# Shaping a nanobody against an Aquificaceae restriction endonuclease

The target is a restriction endonuclease, a DNA-cutting enzyme, from Aquificaceae, or possibly one domain of it. The site is a surface built mostly from helices and loops.

Target sequence: MFDPSKVRKERTEWRDLELSKRHREWGFHCPAVDIDFLMVEYYYGKPVAIIDYKRFTGSKNNTHPKSYEAISILADNSHIPFFVVYYYDNPWSFRLEPINNIAKKIFEKNKKRLNKCLTEREYVEFLYWLRGHKLSQEEKRILEGLNNTLPKHCKGNRDVL

Starting nanobody: QVQLVESGGGLVQPGGRLRLSCAASGFTSDIRALQWYRQSPGTERELVAAIFIKYDITDYGDSVKGRFTISRDNAKTTVYLEMNSLKPEDTATYYCSAGGLLESYWGRGTQVTVSS

A model of the two together, with the target as the first chain:
Amino acid sequence: MFDPSKVRKERTEWRDLELSKRHREWGFHCPAVDIDFLMVEYYYGKPVAIIDYKRFTGSKNNTHPKSYEAISILADNSHIPFFVVYYYDNPWSFRLEPINNIAKKIFEKNKKRLNKCLTEREYVEFLYWLRGHKLSQEEKRILEGLNNTLPKHCKGNRDVL
Amino acid sequence: QVQLVESGGGLVQPGGRLRLSCAASGFTSDIRALQWYRQSPGTERELVAAIFIKYDITDYGDSVKGRFTISRDNAKTTVYLEMNSLKPEDTATYYCSAGGLLESYWGRGTQVTVSS
């Protein structure tokens, strides 16, 4: 299970502070973007989705960095979905925002299931679905053991983005 | 080796119907999308319709939405494009395409002409 606070802080502070600064100093036209999470199919390691996580802070922010355009092109050419996922961890909850065309079609086809605050169990079930293989008995047990409650900011507005 | 062979094109009057077929063989487990594109002379190829195999979802270009339907047979070896309410601007060469992670495969195309 990932730790969103570790991913946010460690990736920013650990990996690219000095190198990212230096990369920008090497000249214009050398920009780079990070791919936060590349989901893979377990047995063959094939790409299945790109996910960018943002911590939910209580305010709406509908702007996205221009790097999402490059990531969307990659995801579209690879025929995989790209989602932004807003998370909160007391208890774990998630909201999906589809970014590329495939993700938008998945989201629209499954709007009742996906267009809401998701519990940890619901979100992990979605991640398993993205991988696209039949659930093992172990995976079914993992789902049954996951938290299925929502934090205060989701209660009363479960069907609202 | 992936092979894609289109058929079913032809001349039809405005308001008419056609059904295009694409016989697809040699697929590996890496194919993720089956698609129809079209191209008129002097234009870029444009996406007409797609099936995203893993998610069993479809997508359509804005100009054909509601008039065209993409589907597959039960054996998943043939892809169809049902074209209804055809317009002169639908005149183009229609290509079947199979998209994977690293490669795209293309058929030779079939001509559709919509004219009075």

Nothing here is measured: all structures and outcomes come from structure prediction. Residues are numbered sequentially along each chain, not by an antibody scheme. Mutations are always in the binder, and each variant is compared with its parent, the best design so far.

## The CDR loops

Problem: What does R32->E/L101->E, in CDR1 and CDR3, do to affinity?

Solution: It lowers predicted affinity. Both positions become acidic, but neither parent nor variant is placed reliably on the target, so contacts offer no explanation.

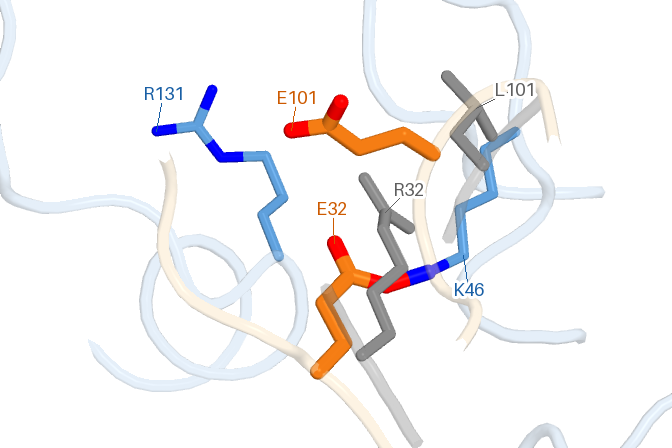
R32->E/L101->E near target K46 and R131, with the old binder laid onto the new pose, old side chains gray, new ones orange and target residues blue. Only one of the repeated predictions is pictured each time, with dashes for its possible hydrogen bonds; some don't hold up in repeat predictions, and the text doesn't count them.

Problem: Would Y55->M/L101->V, in CDR2 and CDR3, be preferred over the parent?

Solution: No, the parent is predicted to bind better. A ring is removed and a leucine shortened, but the pose stays too uncertain to interpret.

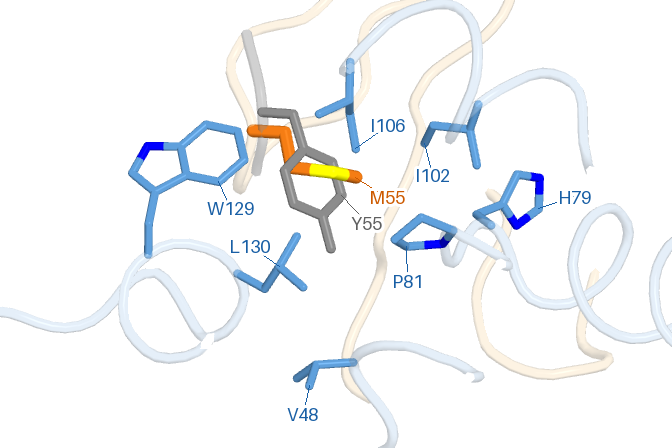
Y55->M with target V48, H79, P81, I102, I106, W129 and L130.

Problem: Is the nanobody a worse binder after A33->L in CDR1?

Solution: Yes, it is predicted to be. The added bulk brings no dependable pose, and the starting design remains the parent.

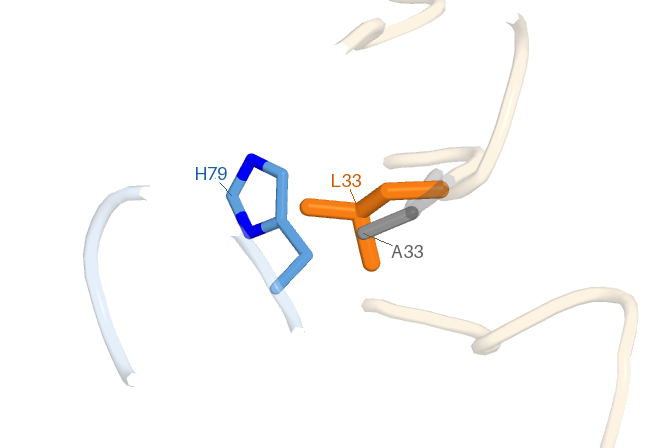
A33->L with target H79.

Problem: What does Y55->W/S104->N, in CDR2 and CDR3, do to affinity?

Solution: It raises predicted affinity, and this variant becomes the parent. A credible pose now emerges. Binder W55 nestles among target P81, I102, I106, W129 and L130 and hydrogen-bonds to the L130 backbone, while N104 only grazes target H79. A broad indole with an NH donor plausibly suits this greasy pocket, though neither mutation is tested alone.

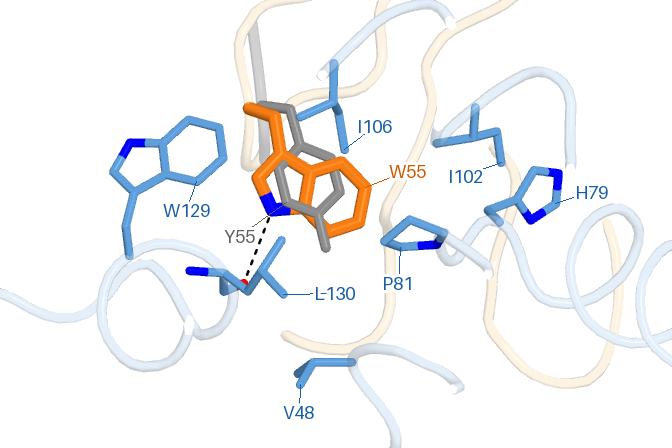
Y55->W with target V48, H79, P81, I102, I106, W129 and L130.

## CDR2 and CDR3 side chains

Problem: Would I57->V/L101->I be preferred over the parent?

Solution: Yes, it is predicted to bind better, and both mutations carry forward. The shorter V57 in CDR2 gives up target I102 but still rests against K105, I106 and K109. In CDR3, I101 keeps target P47 and trades S78 for K46. These small shifts do not clearly explain the gain.

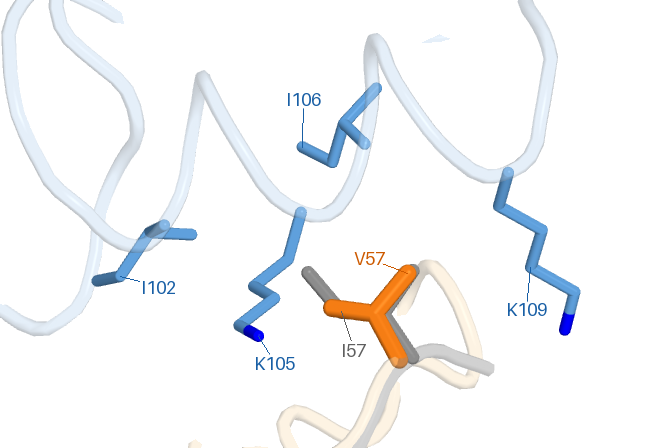
I57->V with target I102, K105, I106 and K109.

Problem: Is the nanobody a worse binder after I101->V?

Solution: No, predicted binding is about the same, and the parent stays. Valine retains target P47 but loses K46, and binder D30 loses its salt bridge to K46. Those K46 contacts seem dispensable here.

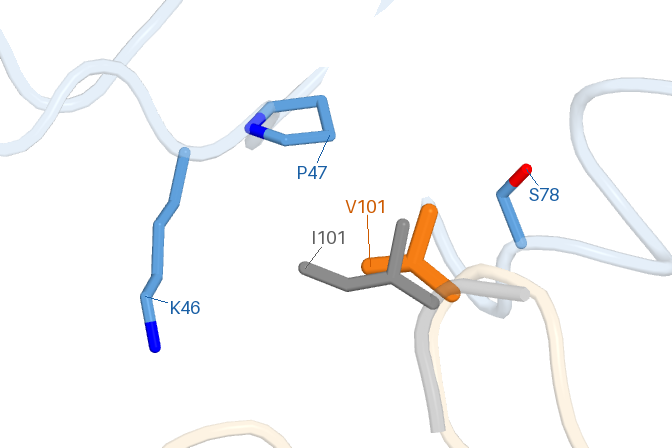
I101->V with target K46, P47 and S78.

Problem: What does T58->A/G99->M, in CDR2 and CDR3, do to affinity?

Solution: It lowers predicted affinity sharply, and the pose becomes unreliable. In the parent, binder T58 only skims target K105, and G99 skims H79. Methionine may not fit where glycine sits, but T58->A could also be responsible.

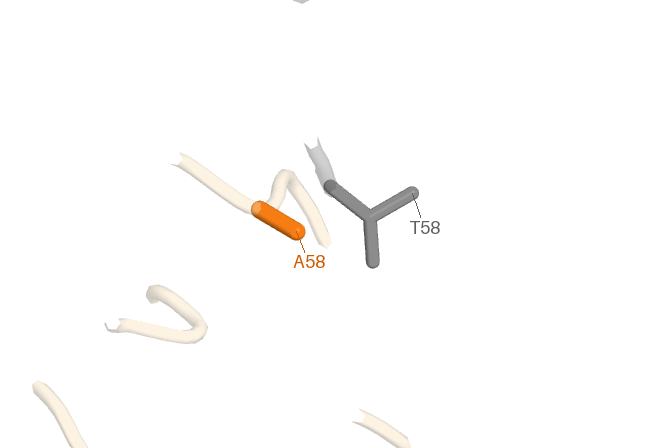
T58->A, with no target residue close enough to draw.

Problem: Would G100->A, in CDR3, be preferred over the parent?

Solution: Yes, it is predicted to bind better and becomes the parent. The backbone hydrogen bond to target H79 persists. Binder L102 gains contact with target L74 and a backbone-to-backbone bond with N77, and binder K54 now leans on target R131. Alanine is less flexible than glycine, so it may steady the loop while adding little bulk.

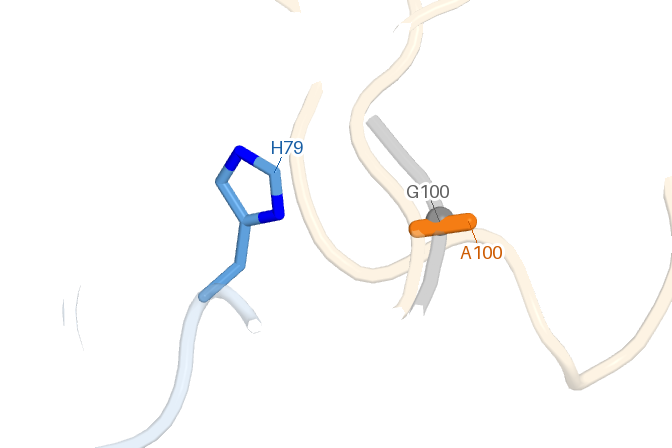
G100->A with target H79.

Problem: Is the nanobody a worse binder after F52->Y/K54->L in CDR2?

Solution: No, it is predicted to bind better, and both mutations are kept. Y52 preserves phenylalanine's contact with target I102 and adds H79. L54 gives up lysine's hydrogen bond to the target R131 backbone and only brushes V48, L130, R131 and G132. Binder W55 also reaches target I80. Better ring packing or removing a positive charge near R131 could each help.

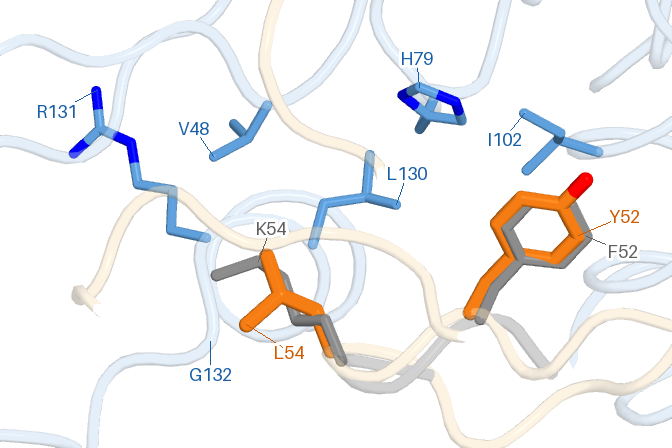
F52->Y/K54->L with target V48, H79, I102, L130, R131 and G132.

Problem: What does L54->R/I101->Y do to affinity?

Solution: It lowers predicted affinity. R54 hydrogen-bonds to the target R131 backbone, but Y101 contacts only P47, whereas this parent's isoleucine also reaches S78. Binder W55 loses target I80, A100 loses its bond to H79, and L102 loses L74. The larger side chains may unseat the loops, outweighing the new bond.

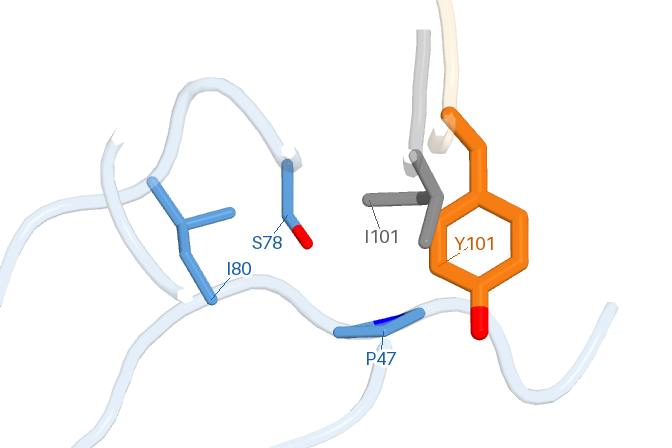
I101->Y with target P47, S78 and I80.

## The surfaces around target K46, H79 and K109

Problem: Would D30->Y/A100->V, in CDR1 and CDR3, be preferred over the parent?

Solution: No, the parent is predicted to bind better. Y30 still lies against target K46 but cannot form aspartate's salt bridge. V100 loses the backbone bond to target H79 and sits only loosely by N77, S78 and H79. Either loss could matter.

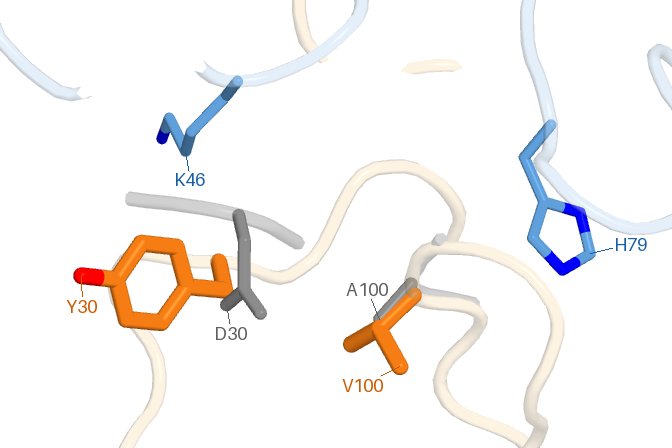
D30->Y/A100->V with target K46 and H79.

Problem: Is the nanobody a worse binder after S29->D/Y52->V, in CDR1 and CDR2?

Solution: Yes, it is predicted to be much worse. D29 just reaches target K46, where serine has no lasting contact. V52 keeps target I102 but loses H79. Although binder L54 settles against target G132, V57 loses K109 and N104 loses a hydrogen bond to H79. Removing the ring may leave a gap, though the aspartate could contribute.

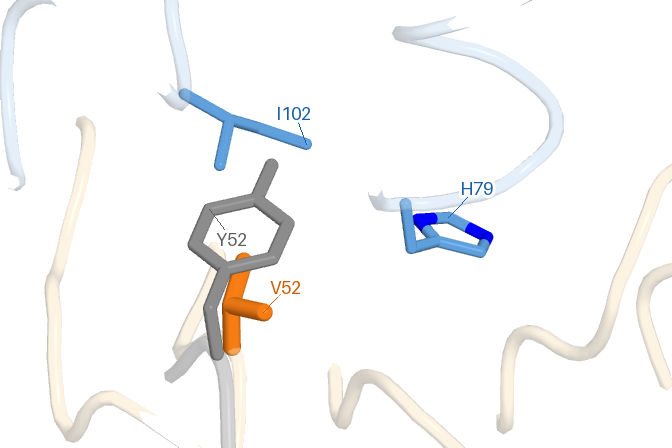
Y52->V with target H79 and I102.

Problem: What does D56->G/G99->R, in CDR2 and CDR3, do to affinity?

Solution: It lowers predicted affinity drastically, leaving no trustworthy pose. The parent's D56 holds target K109 through a salt bridge and a backbone hydrogen bond, and glycine cannot supply that charge. Arginine also puts bulk at binder position 99, beside target H79. Both changes are plausible causes.

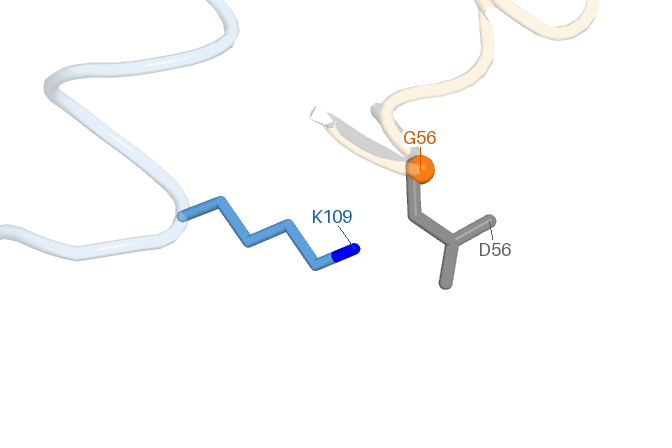
D56->G with target K109.

Problem: Would E103->T, in CDR3, be preferred over the parent?

Solution: Yes, it is predicted to bind better and becomes the parent. Glutamate makes only glancing contact with target N77 and H79, whereas T103 forms a backbone-to-backbone hydrogen bond with N77. Branched threonine favors extended backbones, which may position the loop for this bond.

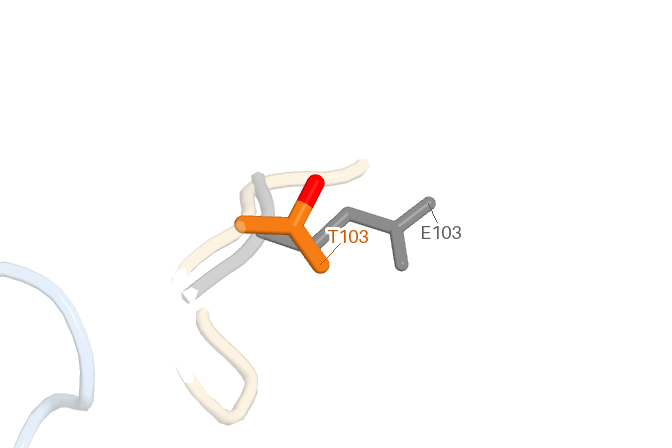
E103->T, with no target residue close enough to draw.

Problem: Is the nanobody a worse binder after A100->V alone?

Solution: Yes, predicted binding is far weaker, so the parent stays. The backbone bond to target H79 survives, but CDR1 changes: binder S29 loses target Y44, R32 loses I80, and D30 swaps packing against K46 for a salt bridge. Both V100 variants fare worse, suggesting that a branched side chain is too bulky here.

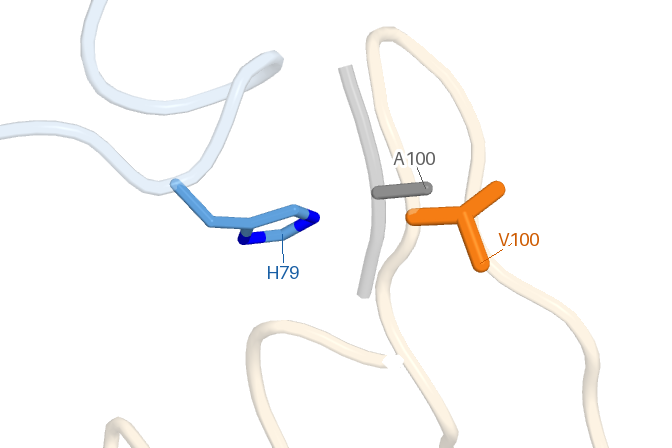
A100->V with target H79.

## The whole interface

The best design carries F52->Y/K54->L/Y55->W/I57->V/G100->A/L101->I/E103->T/S104->N. It has a confident pose and is predicted to bind far better than the start.

Final sequence: QVQLVESGGGLVQPGGRLRLSCAASGFTSDIRALQWYRQSPGTERELVAAIYILWDVTDYGDSVKGRFTISRDNAKTTVYLEMNSLKPEDTATYYCSAGAILTNYWGRGTQVTVSS

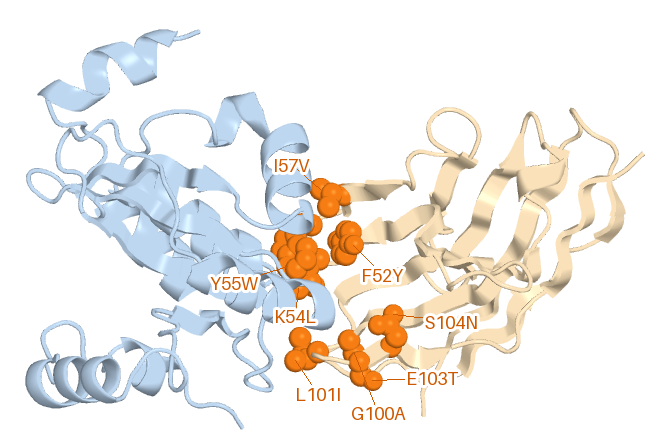
The final complex, with the target pale blue, the binder pale orange and side chains that differ from the start as orange spheres.

In CDR2, the predictions favor tryptophan at binder position 55, filling the pocket of target I80, P81, I102, I106, W129 and L130. Around it, they favor an aromatic ring at 52 and modest hydrophobic side chains at 54 and 57. Binder D56 and D59 answer target K109 and K105 with negative charge, although D59 is never varied.

In CDR3, they favor backbone hydrogen bonds to target N77, S78 and H79, with alanine at binder position 100 and threonine at 103, each supported by a single mutation. Position 101 accepts isoleucine or valine against target P47, and N104 hydrogen-bonds to H79. CDR1 adds contacts from S29, D30, R32 and A33.

The predictions most clearly disfavor valine at binder position 100. On the weaker evidence of paired mutations, they also argue against enlarging G99, shrinking Y52, removing the charge of D56, and combining arginine at 54 with tyrosine at 101.